Side-chain replacements in a minibinder against a DUF2508 domain-containing protein

Target, a DUF2508 domain-containing protein from Eubacteriaceae: MKMTEYIQESNGIENRKKQWKEVLKTISKKTAEQLERERIRQEEKDFVQLINQAKEDWKNAQIYFEEVTDPDLIELAIYQMEAAKVFYMYLLKEAKRKGISA

Starting binder, 67 residues: MKKEELIALLKSVMGILDAFLDEYAAAIQDPDTSPEDIDKLEDEFEDSSKPFDRIMAEAIEELRSSS

Backbone model:
Amino acid sequence: MKMTEYIQESNGIENRKKQWKEVLKTISKKTAEQLERERIRQEEKDFVQLINQAKEDWKNAQIYFEEVTDPDLIELAIYQMEAAKVFYMYLLKEAKRKGISA
Amino acid sequence: MKKEELIALLKSVMGILDAFLDEYAAAIQDPDTSPEDIDKLEDEFEDSSKPFDRIMAEAIEELRSSS
């Protein structure tokens, strides 16, 4: 192998390593950006699930209050409705503040 | 006001609050709803919630006094 061929092969290898490292850096950045977008989507879905659960708890508290007959449990039913109402409205206001579509 | 009347009134106001909470939830999800309209709905909720809370307190007191 001539000295000039060795130098040209060494330069060619270094140029391919540079291009390969740039490709890997671009892929890594796009993967990180995609993972961050997916994390944000999951957090919003988890919050929407919490809102939906609070809505169900409010609906179920109403049903329980309408069905309760034991006088000792009517007071419990009323407090459960108040707690469910307050929490559901709180989460709805949080959704508004965060700009989350449910 | 008697216990049964307070409970019936509480059920009626509960229905009004339920309908309002559905309206508020839909409004905050709709990009066409203005912030001013959402603020109006919040004020209406507070105005509707006060009678509910008062009736709840009266019903609880009546339940305790008649047990």

The site was a largely helical surface of the target, where exposed hydrophobic residues such as Trp58, Phe65, Met81, Met89 and Leu92 lay among lysines and glutamates. The binder laid two helices across it. All structures were modeled rather than measured, so every effect on binding is a prediction.

The first variant changed binder Asp18 to Glu and Leu21 to Ala, both in helix 1, and predicted affinity fell. Asp18 had hydrogen-bonded to target Trp58 and Gln62 and formed a salt bridge with Lys59, whereas the longer Glu only rested against Trp58. Ala21 gave up most of leucine's contact with target Trp58, Tyr88 and Met89. Either loss could have been responsible.

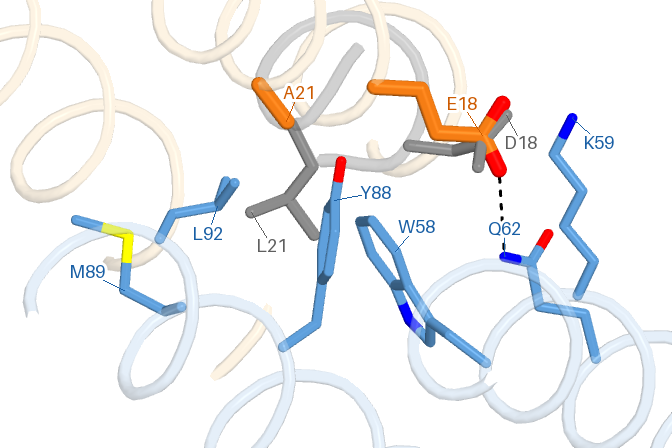
Asp18 to Glu and Leu21 to Ala near target Trp58, Lys59, Gln62 and Tyr88, with old side chains gray, new ones orange and target residues blue. Here and below, any dashes link polar atoms that lie close in one sampled model; the text counts only contacts that most of the models share.

Changing Tyr24 to Asp in helix 1 and Phe52 to Arg in helix 2 was computed to be highly unfavorable. The binder could no longer be placed reliably. Tyr24 had covered target Met89 and Leu92, and Phe52 had covered Met81 and Lys85, so charged groups were probably poor substitutes on these largely nonpolar patches.

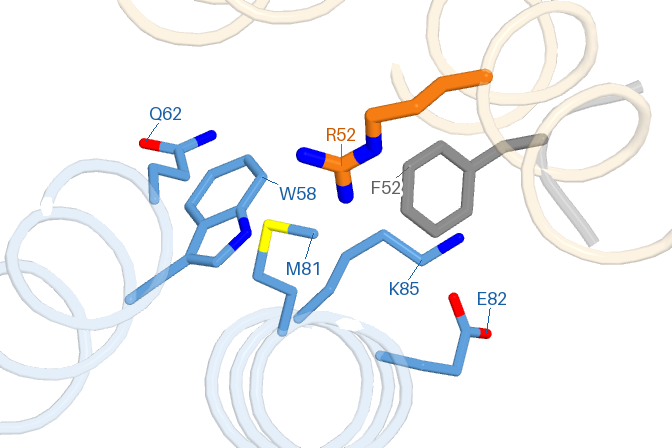
Phe52 to Arg, shown with target Met81, Glu82 and Lys85.

Phe45 to Asp and Ser49 to Tyr, both in helix 2, left predicted affinity about level. Phe45 had lain against target Lys85 and Met89, and Ser49 had hydrogen-bonded to Lys85. Now Asp45 paired with target Lys93 while Tyr49 covered Met89, so one ring may have stood in for the other.

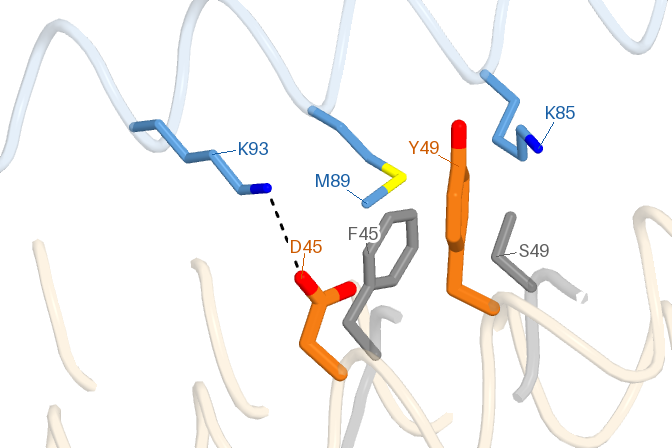
Phe45 to Asp and Ser49 to Tyr, with target Lys85, Met89 and Lys93.

With Met14 to Phe and Ala25 to Val in helix 1, predicted affinity fell sharply. Met14 had fitted among target Trp58, Gln62, Phe65, Glu66 and Met81, but Phe reached only Met81. Val25 touched target Leu92 as alanine had, which suggested that the rigid ring at 14 was the larger problem.

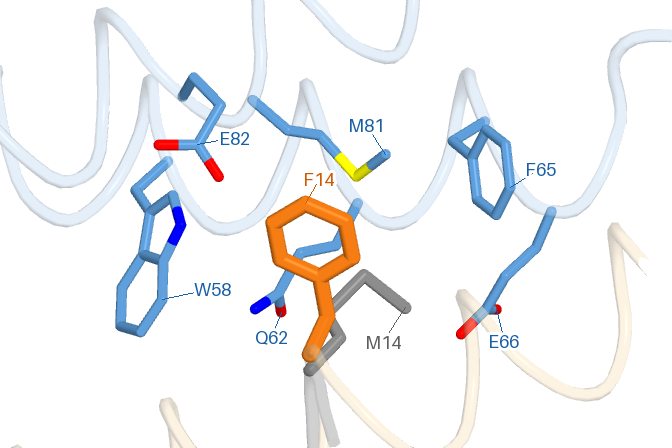
Met14 to Phe among target Trp58, Gln62, Phe65 and Met81.

Asp18 to Met, combined with Asp39 to Glu in helix 2, was expected to hurt binding. Met18 lay against target Trp58 and Lys59 but could not reproduce aspartate's hydrogen bonds or salt bridge. Glu39 lost the pairing of Asp39 with target Lys96, so polar contacts disappeared from both helices.

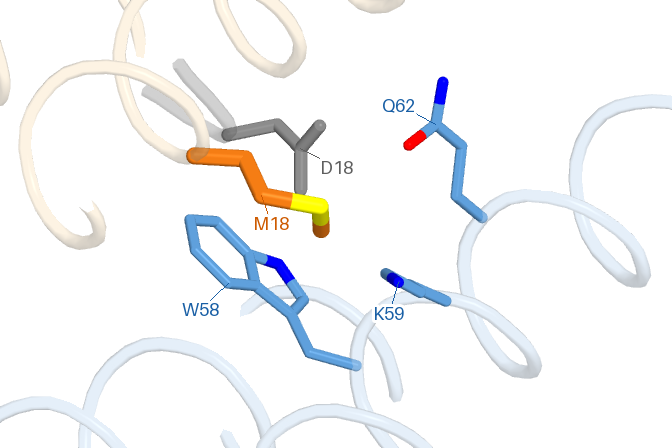
Asp18 to Met beside target Trp58, Lys59 and Gln62.

The helix 1 pair Tyr24 to Val and Ile28 to Met was predicted to destabilize the complex greatly. Val24 kept target Leu92 but not Met89, while Met28 kept Leu92 and exchanged Lys96 for Ala95 and Ala102. Valine was probably too short to replace the ring, although the effects were not separated.

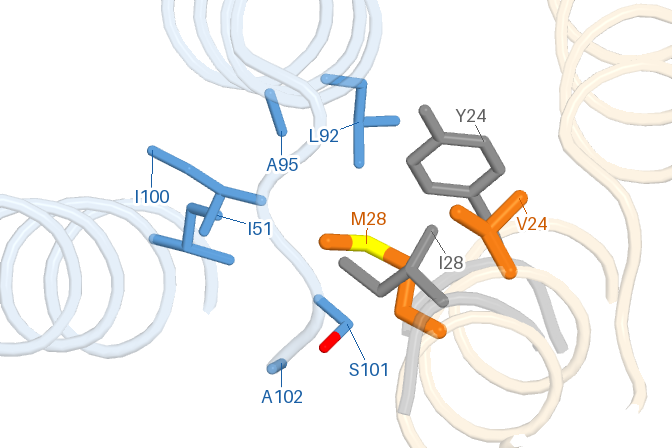
Ile28 to Met and Tyr24 to Val near target Leu92, Ala95 and Ala102, with the old binder overlaid on the new pose.

Ile28 to Phe and Ser49 to Asp together had little computed effect. Phe28 stayed against target Lys96 but left Leu92, and Asp49 turned serine's hydrogen bond to target Lys85 into a salt bridge. A loss and a gain may have canceled.

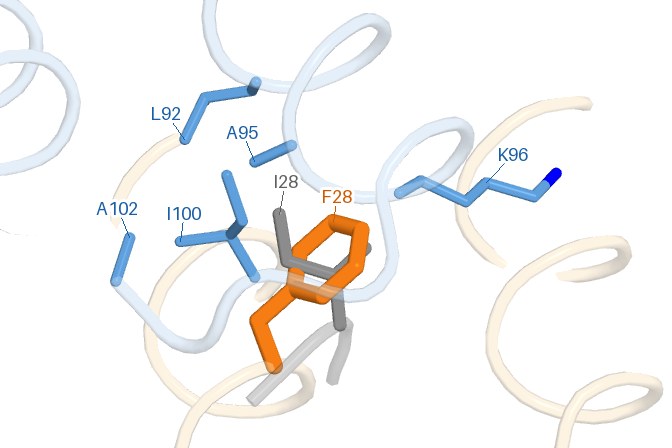
Ile28 to Phe, with target Leu92, Ala95 and Lys96.

Tyr24 to Arg with Phe52 to Ala brought a large fall in predicted affinity. Arg24 hydrogen-bonded to the backbone of target Ala102 instead of covering Met89 and Leu92, and Ala52 made no lasting contact. The new bond apparently could not make up for removing both aromatic rings.

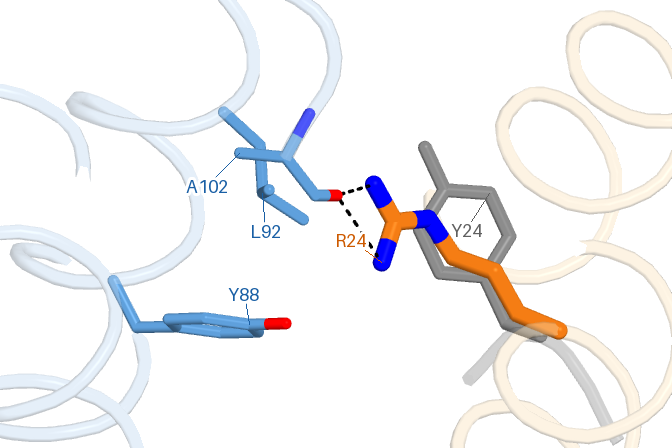
Tyr24 to Arg near target Tyr88, Leu92 and Ala102, with the old binder overlaid on the new pose.

Met14 to Ile and Phe45 to Tyr were computed to be favorable, and this variant replaced the starting binder as the best design so far. Ile14 retained target Gln62, Phe65 and Met81, and Tyr45 retained Met89. Both touched less of the target than their predecessors, so the contacts did not explain the gain. The less flexible isoleucine may have cost less to hold in place.

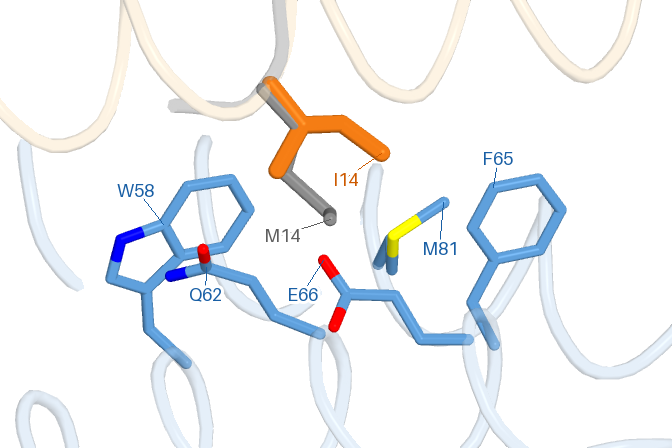
Met14 to Ile among target Trp58, Gln62, Phe65 and Met81.

On this new background, Tyr24 to Phe and Gln29 to Glu made no clear difference to predicted affinity, and neither was kept. Phe24 covered target Met89 and Leu92 as tyrosine had, suggesting that the ring mattered more than its hydroxyl. Glu29, in helix 1, rested on target Ala102 just like glutamine.

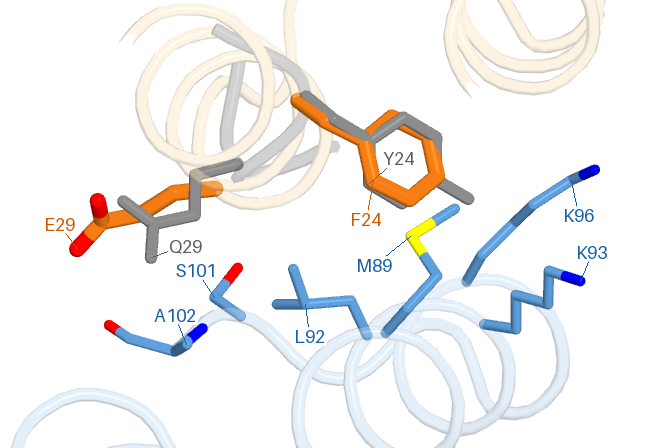
Tyr24 to Phe and Gln29 to Glu, with target Met89, Leu92 and Ala102.

Leu10 to Trp and Asp18 to Tyr, both in helix 1, were expected to hurt considerably. Trp10 added target Met81 to leucine's contacts with Phe65 and Ile78. Tyr18 still hydrogen-bonded to target Gln62, but the bond to Trp58 and the salt bridge with Lys59 were gone. Like the earlier replacements of Asp18, it lacked a lysine partner, though the bulk of Trp10 may also have contributed.

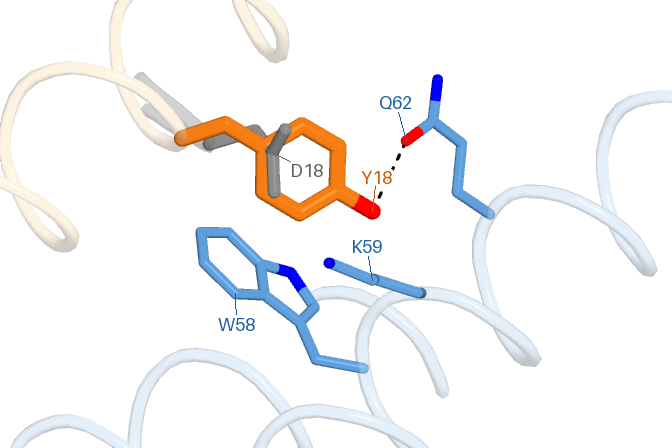
Asp18 to Tyr beside target Trp58, Lys59 and Gln62.

Ile14 to Leu, with Arg64 to His in helix 2, was computed to be roughly neutral. Leu14 traded target Phe65 for Trp58, consistent with a pocket that accepted several aliphatic shapes. His64 hydrogen-bonded to target Glu75, replacing arginine's salt bridge there and losing its bond to Tyr79.

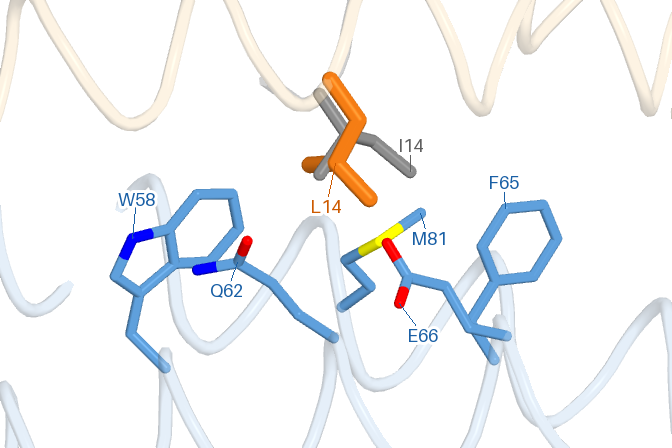
Ile14 to Leu among target Trp58, Gln62, Phe65 and Met81.

Ile28 to Thr and the helix 2 replacement Glu42 to Ser lowered predicted affinity. Thr28 kept target Leu92 but lost Lys96, and Ser42 gave up glutamate's salt bridge to that same lysine, only grazing Met89. Withdrawing both packing and opposite charge from Lys96 was a plausible cause.

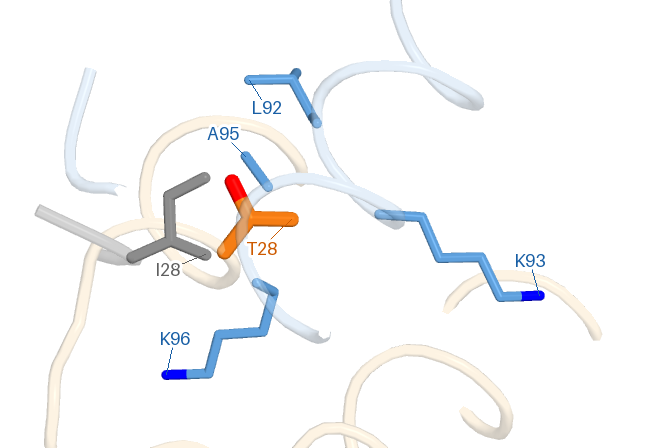
Ile28 to Thr, with target Leu92, Lys93 and Lys96.

Leu21 to Pro and Ile60 to Trp were predicted to be strongly destabilizing, and no dependable binding arrangement emerged. Proline lacks the backbone hydrogen that a helix needs, so it may have distorted helix 1 opposite target Trp58 and Tyr88. In helix 2, tryptophan may have been too large for isoleucine's place against target Glu75, Ile78 and Tyr79.

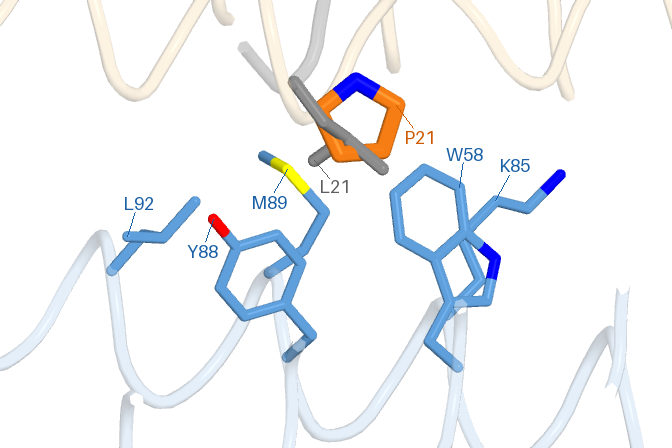
Leu21 to Pro near target Trp58, Tyr88 and Met89.

When Ala25 to Arg was combined with Gln29 to Ser, predicted affinity rose, and both were carried into the best design so far. Ala25 had touched only target Leu92. Arginine kept that contact and hydrogen-bonded to Asn52, Tyr88 and the backbone of Ala102, while Ser29 also bonded to that backbone instead of simply resting on Ala102. These bonds probably outweighed the approach of Arg25 to the like-charged target Lys55, which binder Asp22 now paired with in place of Lys59.

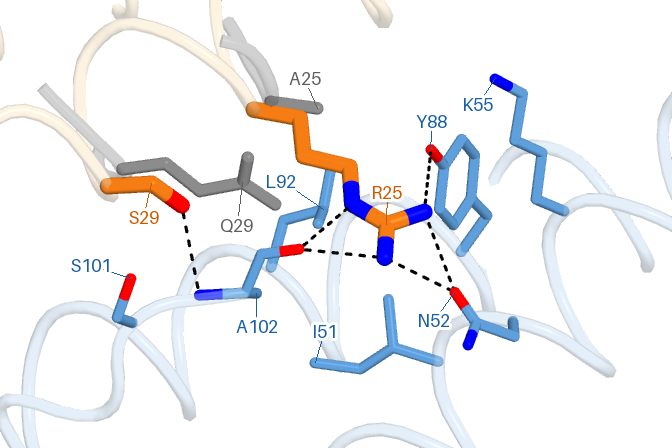
Ala25 to Arg and Gln29 to Ser, with target Asn52, Lys55, Tyr88 and Ala102.

Leu21 to Ser and Ser49 to Asp were predicted to stabilize the complex, and the variant became the best design so far. Ser21 still touched target Trp58 and Tyr88, though not Met89. Asp49 formed a salt bridge with target Lys85, despite lying near Glu82. Binder Asp18 also paired with target Lys55 and switched its hydrogen bond from Trp58 to Gln62, while Arg25 no longer crowded Lys55. This rearrangement may have helped, but Asp49 and a small residue at 21 had each appeared earlier without a gain, so neither could be credited alone.

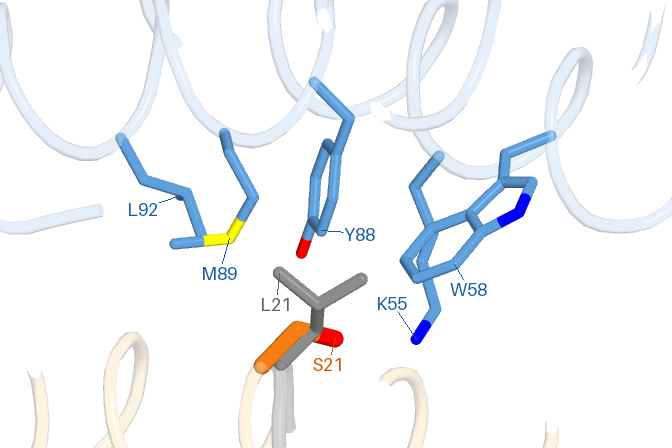
Leu21 to Ser, with target Lys55, Trp58, Tyr88 and Met89.

Ile7 to Leu in helix 1 and Glu46 to Arg in helix 2 were computed to be very unfavorable, leaving the binder's position uncertain. Ile7 had sat against target Phe65 and Ile74, and Glu46 had paired with Lys93. Reversing the charge beside a lysine seemed the likelier cause, although the altered shape at 7 could not be excluded.

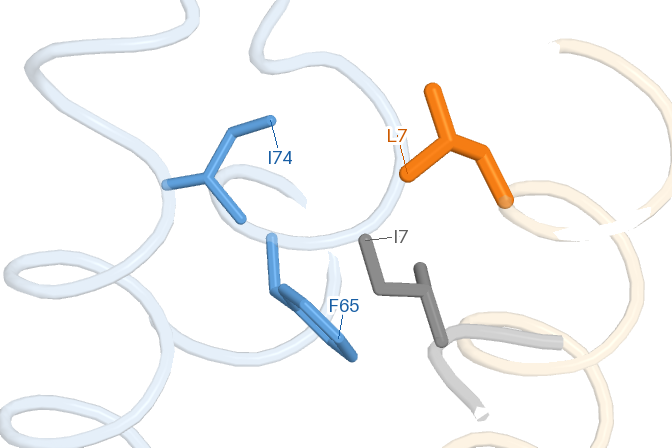
Ile7 to Leu near target Phe65 and Ile74, with the variant overlaid on the earlier design's pose.

Asp39 to Ala and Glu61 to Ala, both in helix 2, were expected neither to help nor to hurt, and were not retained. Position 61 had no persistent target contact before or after. Ala39 lost the salt bridge to target Lys96, which was apparently dispensable, perhaps because binder Glu42 still served that lysine.

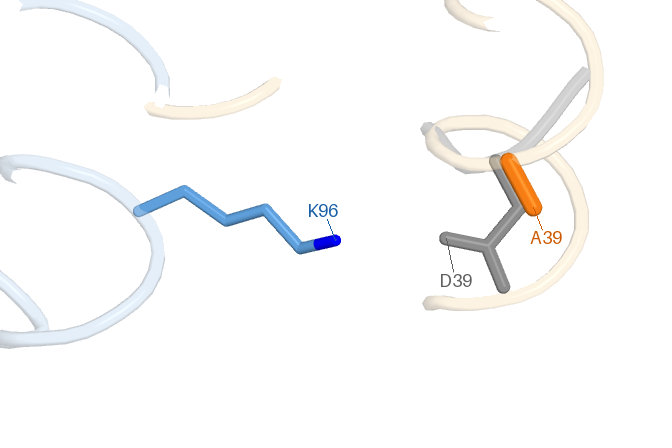
Asp39 to Ala beside target Lys96.

The best design overall carried Met14 to Ile, Leu21 to Ser, Ala25 to Arg, Gln29 to Ser, Phe45 to Tyr and Ser49 to Asp. Its interface was modeled with confidence, and its predicted affinity was far above that of the starting binder.

Final binder: MKKEELIALLKSVIGILDAFSDEYRAAISDPDTSPEDIDKLEDEYEDSDKPFDRIMAEAIEELRSSS

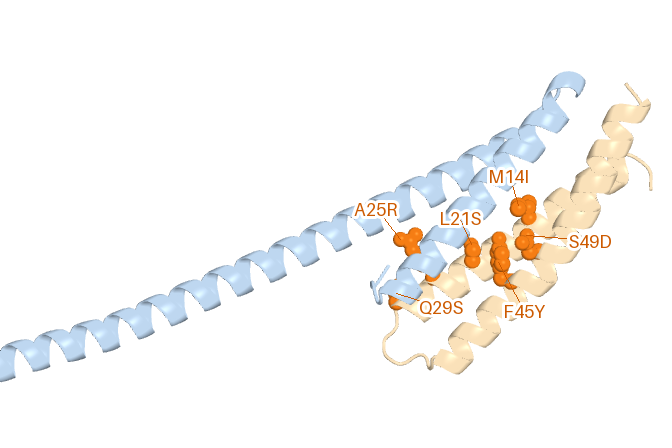
The final complex, with the target pale blue, the binder pale orange and side chains that differ from the start as orange spheres.

For this target, the predictions favored a nonpolar center bordered by well-placed polar groups, although paired replacements made each assignment an inference. The center called for an aliphatic residue at binder position 14 against target Met81, an aromatic ring at 24 over Met89 and Leu92, and retention of Phe52 and a ring near Met89 such as Tyr45. Around it, the favored binder residues were Asp18 near target Gln62 and a lysine, Ser21 beside Trp58, Arg25 and Ser29 reaching the terminal Ala102, and acids at 42, 46 and 49 facing Lys96, Lys93 and Lys85. The predictions argued against replacing Asp18, putting charged or small residues at 24 and 52, adding bulky rings at 10, 14 or 60, placing proline within helix 1, and turning a positive charge toward target Lys93.